Engineer: The target is a bacterial glyoxalase: MKISRKDEVNLPEFSSHEEARNFFKEKYGESFMLTGTDMIDDRKIYFYSLVLDKKAFNEGQEKLQKGEPVTGFDFINSYQPIEIFEDGNIHIIH

The starting minibinder is: SEEERVEVLDLFDGIRRFMIVYQEQNGRPHAFFRFYRRQRKEILRELERGEKSPREIIDEVLEETKKREGLSEETFRELREFVYQ

In silico complex, binder last:
Amino acid sequence: MKISRKDEVNLPEFSSHEEARNFFKEKYGESFMLTGTDMIDDRKIYFYSLVLDKKAFNEGQEKLQKGEPVTGFDFINSYQPIEIFEDGNIHIIH
Amino acid sequence: SEEERVEVLDLFDGIRRFMIVYQEQNGRPHAFFRFYRRQRKEILRELERGEKSPREIIDEVLEETKKREGLSEETFRELREFVYQ
């Protein structure tokens, strides 16, 4: 289920990545998946996907892992990116 | 207006979603994270000035994205198609 801008405004403030992760994992279960991490400006950022279309998401992820082109819009539309910072700050891409 | 604010942010998020996948395909996941976060602030400032429509603002961001990422004409056409439909 896609998170709306209204839903985002009503989220609690998180004090850590772990707290935010636990919240989303409890609410969305297997649909909430870690897909990467990175260090940007000395801040660790956790990149999650909230999966909306499991088949399209899995197909796209497999192509990315194999270095194959992802064509069309099915993969882009199959998930909602969620960025969680080490301090618990989040950004949801709508 | 609030409708224009939502419209411009939704269009910009379309750019972000497309470009996240594009950058992952090119082995550069999240390579321009700071750029895109700064652009969000700039988009809202431009809207507040009232001199440009949401589409005019987003068209400028699209052109800047094409330039900074070196997008082919084909990829740029796909990006526009995704963002505007």

Analyst: All structures and binding effects here are computed, not measured.

Engineer: In the binder, Leu9 on helix 1 hydrogen-bonds through its backbone to target Arg5, and Phe82 on helix 4 rests against target Phe73 and Ile76. Do L9T and F82E make it less sticky?

Analyst: Yes, far less sticky in the prediction, so the starting design remains the incumbent. Thr9 still bonds to Arg5, but Glu82 loses Ile76. A charge probably suits that hydrophobic patch poorly.

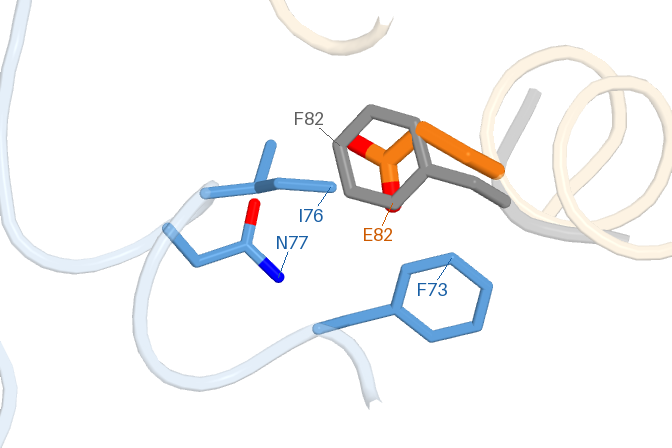
F82E by target Phe73 and Ile76, with the old side chain gray, the new orange and target residues blue. Only one of the repeated predictions is pictured each time, with dashes for its possible hydrogen bonds; the text counts only contacts that most of the models share.

Engineer: Asp13 forms a salt bridge with target Arg5 and contacts Ile93 and His94. Arg17 touches target Pro81 and Ile93, and Arg37 hydrogen-bonds to His91. Is D13S with R17M and R37S an improvement?

Analyst: No, a predicted step backward. Met17 finds target Ile76 and Tyr79, but Ser13 only grazes its partners and Ser37 disengages. The lost polar bonds may outweigh the new packing.

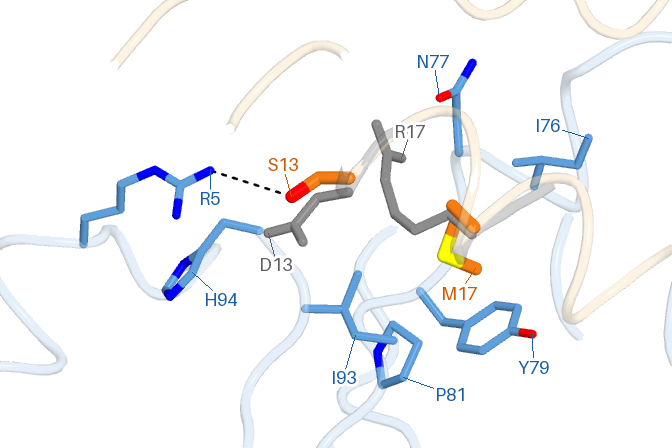
R17M and D13S near target Arg5, Ile76, Tyr79 and His94.

Engineer: Phe18 touches target Ile76, and loop residue Pro29 brushes target Asp38. Do F18L and P29K compromise binding?

Analyst: Yes, in the model. Leu18 keeps Ile76 and Lys29 bonds to the backbone of target Thr35, so the contacts don't explain the decline.

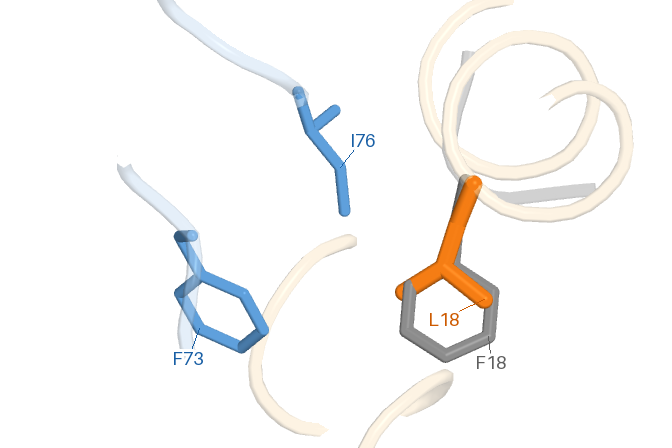
F18L beside target Phe73 and Ile76.

Engineer: Asp10 pairs with target Arg5, and His30, following Pro29, leans on target Phe47. Which way would D10I, P29F and H30N move binding?

Analyst: Sharply downward, by prediction. Phe29 reaches target Gly36 and Phe47, and Asn30 keeps Phe47, but Ile10 cannot form the salt bridge, a plausible cost.

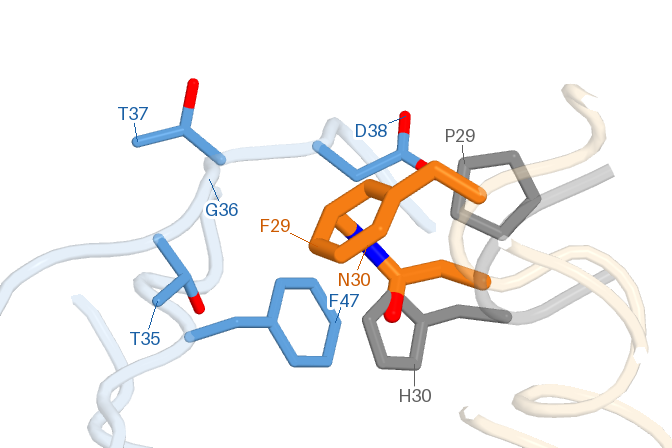
H30N and P29F near target Gly36, Asp38 and Phe47.

Engineer: Val6 has no lasting target contact, while Arg16 pairs with target Glu83 and touches Ile93. Do V6D and R16Y make a better or worse binder?

Analyst: A better one computationally, and the new incumbent. Asp6 settles against target Arg5, while Tyr16 hydrogen-bonds to Glu83 and lies against it and Ile93. Either the added acid near arginine or the ring's packing could be responsible.

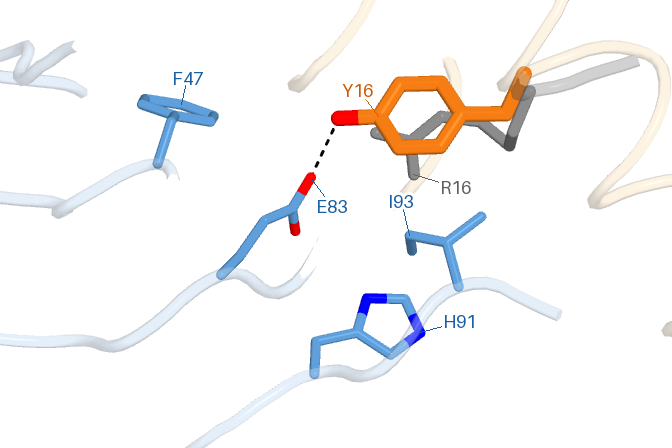
R16Y near target Glu83 and Ile93.

Engineer: Asp13 pairs with target Arg5, and Glu24 touches target Leu64. Do D13L and E24W reduce stickiness?

Analyst: Yes, the model finds it less sticky. Trp24 spreads across target Thr35, Leu64, Phe75 and Tyr79, but Leu13 gives up the salt bridge and the bond to His94's backbone. The extra packing apparently cannot compensate.

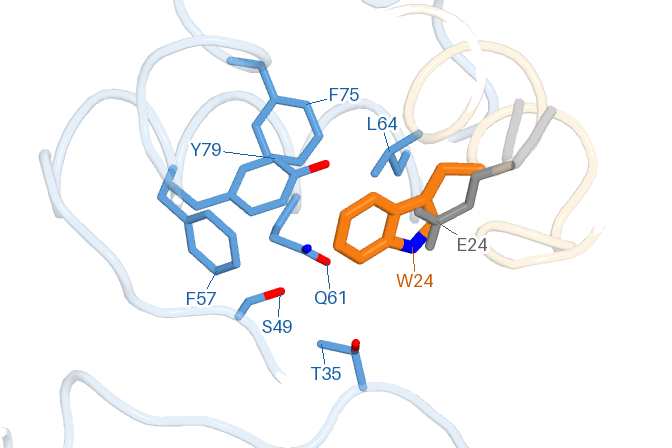
E24W among target Thr35, Leu64, Phe75 and Tyr79.

Engineer: Gln23 and Glu51 lack steady target contacts, and Phe82 meets target Phe73 and Ile76. Is Q23N with E51G and F82Y an improvement?

Analyst: Yes, a predicted improvement, and all are carried forward. Tyr82 keeps that packing and hydrogen-bonds to target Asn77. Asn23 and Gly51 remain off the interface, but the credit cannot be assigned to tyrosine alone.

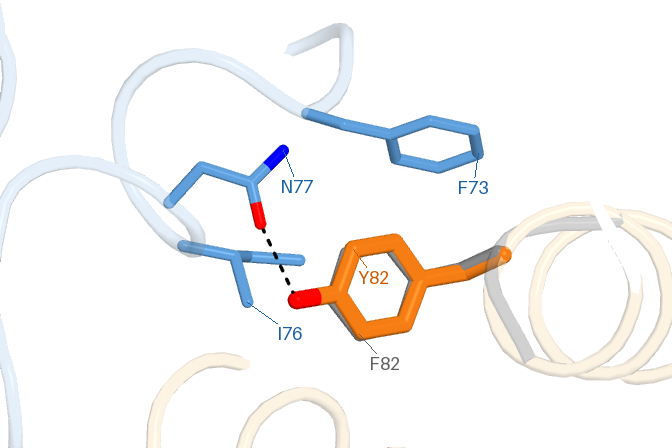
F82Y beside target Phe73, Ile76 and Asn77.

Engineer: Val8 has no stable target partner, and Tyr82 bonds to target Asn77. Do V8L and Y82F compromise binding?

Analyst: No, predicted binding roughly matches the incumbent, which stays. Leu8 gains no partner, and Phe82 keeps Phe73 and Ile76 without Asn77, suggesting the hydroxyl is dispensable.

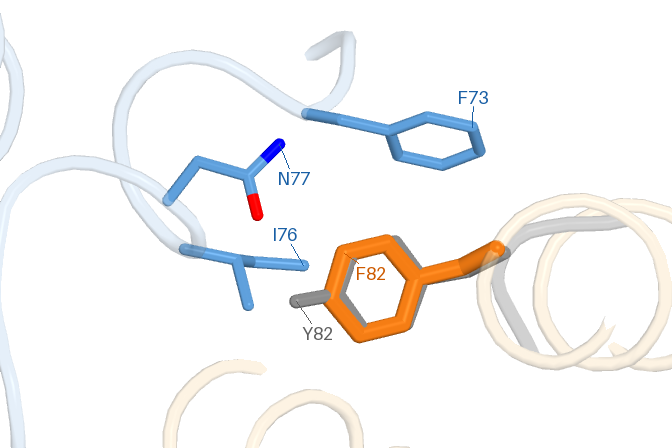
Y82F beside target Phe73, Ile76 and Asn77.

Engineer: Glu60 on helix 3 is off the interface. Where would E60R and Y82F, again removing the hydroxyl bonded to target Asn77, move binding?

Analyst: Probably nowhere; the prediction stays flat and neither is kept. Arg60 stays clear of the target, and Phe82 touches Phe73, Ile76 and Asn77. The ring seems sufficient.

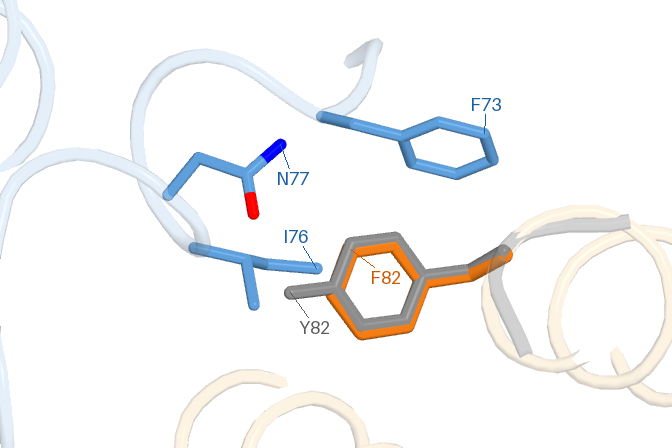
Y82F near target Phe73, Ile76 and Asn77.

Engineer: Asp13 pairs with target Arg5, Val21 touches target Phe75 and Ile76, and Phe33 on helix 2 covers target Ile40, Ile45, Phe47, Glu83 and Phe85. Better or worse with D13S, V21A and F33G?

Analyst: Worse, as modelled. Ala21 keeps its partners, but Ser13 retains only His94 and Gly33 loses its whole patch. Uncovering that largely hydrophobic strand surface and breaking the salt bridge probably both hurt.

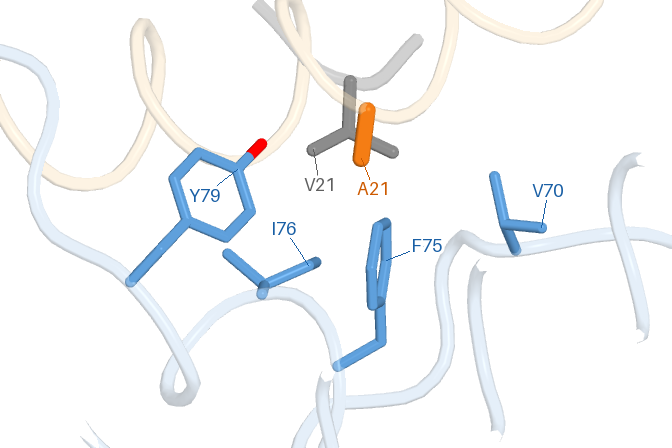
V21A beside target Phe75 and Ile76.

Engineer: Glu4 makes no steady target contact, and Tyr82 still bonds to target Asn77. Is the binder less sticky with E4L and Y82F?

Analyst: No, it is predicted to be stickier and becomes the incumbent. Phe82 holds Phe73 and Ile76, and Leu4 stays off the target. Earlier Y82F variants were neutral, which hints at Leu4, perhaps through helix stability, though its contacts offer no explanation.

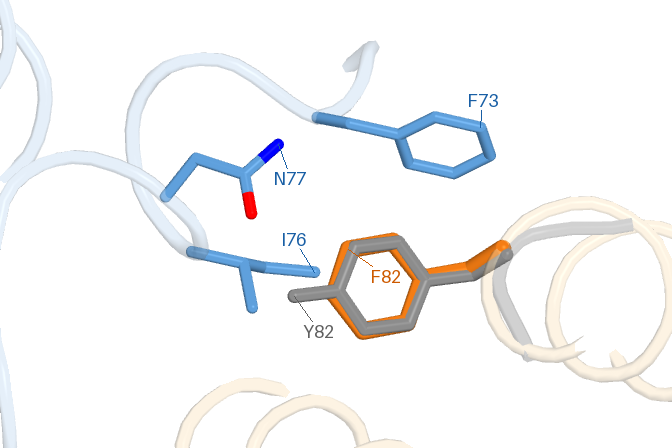
Y82F against target Phe73 and Ile76, with Asn77 nearby.

Engineer: Pro29 grazes target Asp38, while Arg34 touches target Ile40 and pairs with Asp41. Do P29R and R34Y improve on the incumbent?

Analyst: No, they are a computed setback. Arg29 only brushes target Thr37. Tyr34 keeps Ile40 and hydrogen-bonds to Asp41, which may be a poor substitute for charge pairing.

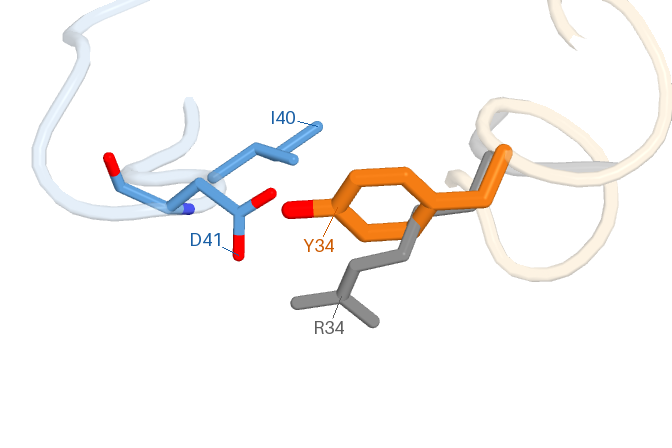
R34Y beside target Ile40 and Asp41.

Engineer: Ile20 rests on target Pro81, and Arg40 sits near the like-charged target Arg5. Do I20Y and R40D compromise binding?

Analyst: Yes, severely in the prediction. Asp40 removes the repulsion but finds no partner, and Tyr20 leaves Pro81 for target Phe47. The ring may be too bulky for isoleucine's place.

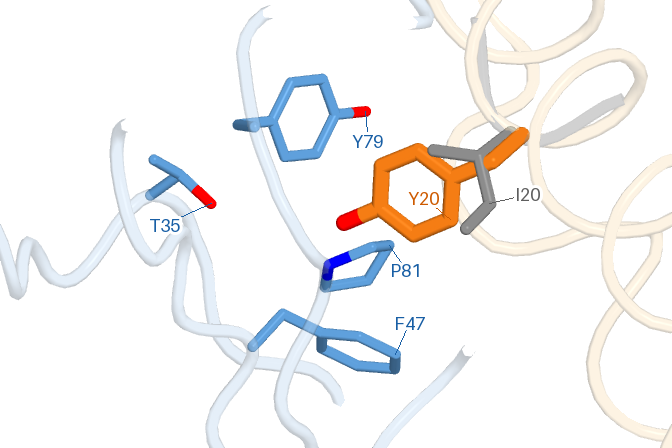
I20Y near target Phe47 and Pro81.

Engineer: Asp13 pairs with target Arg5, Phe33 covers the strand patch, and Arg37 bonds to target His91. Which direction with D13T, F33M and R37L?

Analyst: Steeply downward, the model says. Thr13 keeps only Ile93, Met33 loses Phe47 and Phe85, and Leu37 scarcely reaches His91. Any of these losses could contribute.

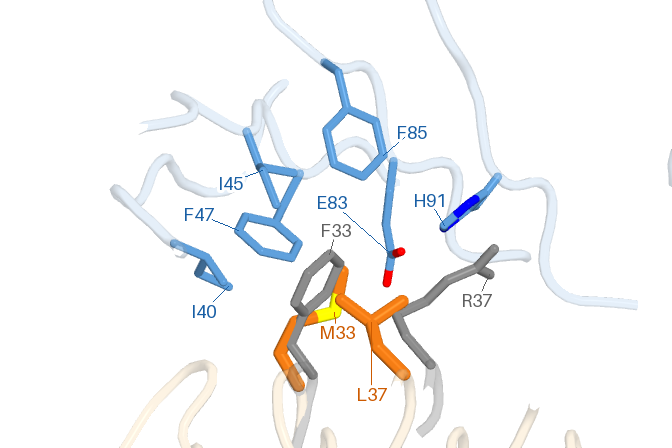
F33M and R37L near target Phe47, Phe85 and His91.

Engineer: Asp10 pairs with target Arg5, and Ile20 touches target Pro81. Do D10A and I20Y give a better or worse binder?

Analyst: A far worse one, by prediction. Ala10 forfeits the salt bridge, and Tyr20 again trades Pro81 for Phe47. Both positions have now featured in repeated large declines, though never alone.

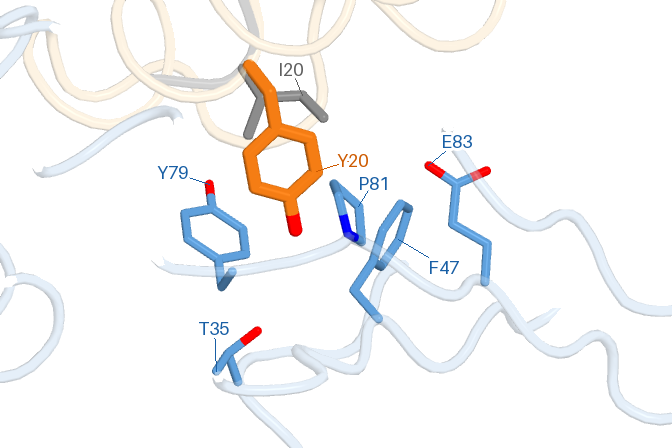
I20Y among target Phe47, Tyr79 and Pro81.

Engineer: Asp13 pairs with target Arg5, and Phe18 touches target Ile76. Do D13R and F18Y lessen stickiness?

Analyst: Yes, predicted stickiness falls greatly. Tyr18 keeps Ile76. Arg13 retains Ile93 and His94 but loses the salt bridge and approaches target Lys2, probably replacing attraction with repulsion.

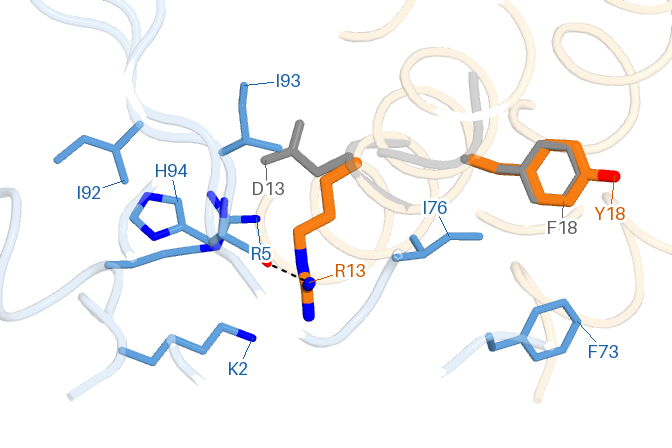
D13R and F18Y near target Lys2, Arg5, Ile76 and His94.

Engineer: Gln25 touches target Leu64 and Val70, bonding to the latter's backbone, and Arg37 bonds to and leans on target His91. Is Q25Y with R37Q an improvement?

Analyst: No, it is modelled as on par, so the incumbent stays. Tyr25 lies against target Leu64, Glu68 and Pro69, perhaps offsetting the loss of Val70. Gln37 preserves the His91 bond, suggesting charge is optional there.

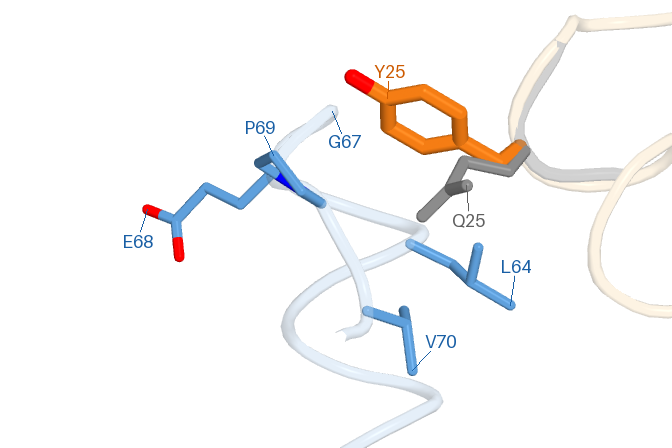
Q25Y near target Leu64, Glu68, Pro69 and Val70.

Engineer: Asp13 pairs with target Arg5, His30 now bonds to target Asp38 and touches Phe47, and Phe82 meets target Phe73 and Ile76. Do D13Y, H30D and F82M compromise binding?

Analyst: Yes, heavily, according to the model. Met82 keeps its partners, but Tyr13 offers only packing on Ile93 and His94. Asp30 disengages, possibly repelled by target Asp38.

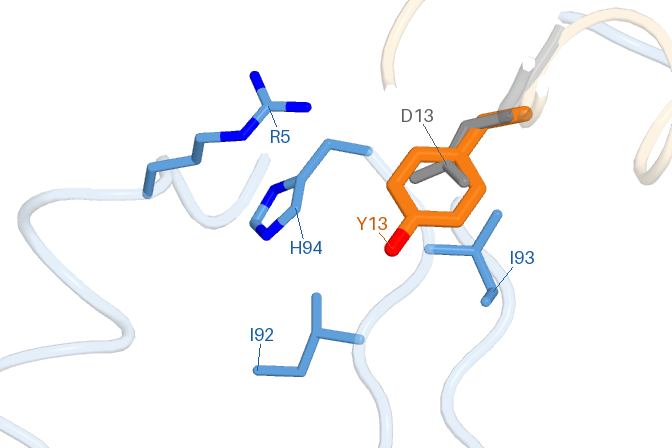
D13Y near target Arg5, Ile93 and His94.

Engineer: Tyr36 touches target Ile93, as does Asp13 alongside its bridge to Arg5. Where would D13L and Y36L send binding?

Analyst: Far downward, in the prediction. Leu36 loses Ile93, and Leu13 touches Ile93 and His94 without polar bonds. Hydrophobic contact again seems unable to replace the aspartate.

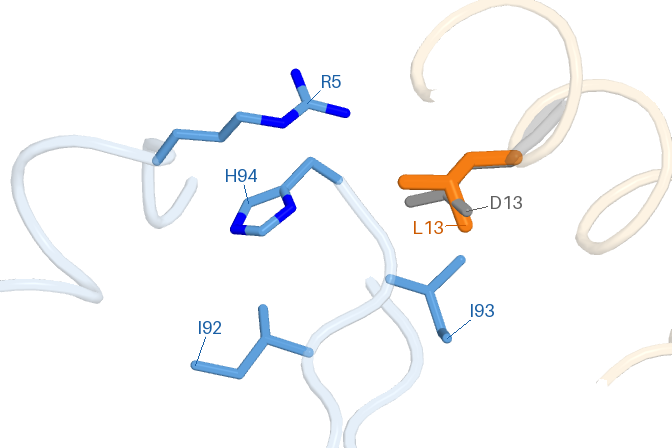
D13L near target Arg5, Ile93 and His94.

Engineer: Which design is best overall?

Analyst: The incumbent carrying E4L, V6D, R16Y, Q23N and E51G, with Phe82 restored. It is predicted to bind far better than the start, with a confidently modelled interface: SEELRDEVLDLFDGIYRFMIVYNEQNGRPHAFFRFYRRQRKEILRELERGGKSPREIIDEVLEETKKREGLSEETFRELREFVYQ

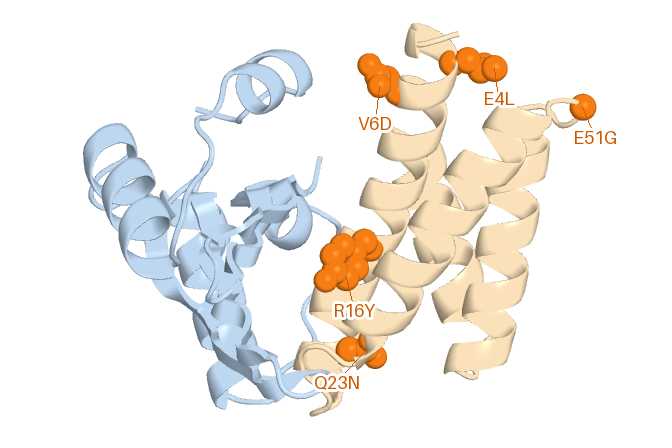
The final complex, target pale blue and binder pale orange, with side chains that differ from the start as orange spheres.

Engineer: What does this target want from a binder?

Analyst: The predictions favor acids around target Arg5: binder Asp10 and Asp13 for salt bridges, with Asp6 alongside. Every variant replacing Asp10 or Asp13 fares worse, though each also carries other substitutions.

They also favor hydrophobic cover: binder Phe33 over the target's strands, Ile20 on Pro81, Phe18 and Val21 on Ile76, and phenylalanine or tyrosine at 82 against Phe73 and Ile76. Polar contacts complete the interface, with binder Tyr16 at target Glu83, His30 at Asp38, Arg34 at Asp41, and a hydrogen-bonding residue at 37 facing His91.

On this evidence, avoid acids at binder positions 30 and 82, tyrosine at 20, shrinking Phe33, and above all trading the salt bridges to target Arg5 for extra packing.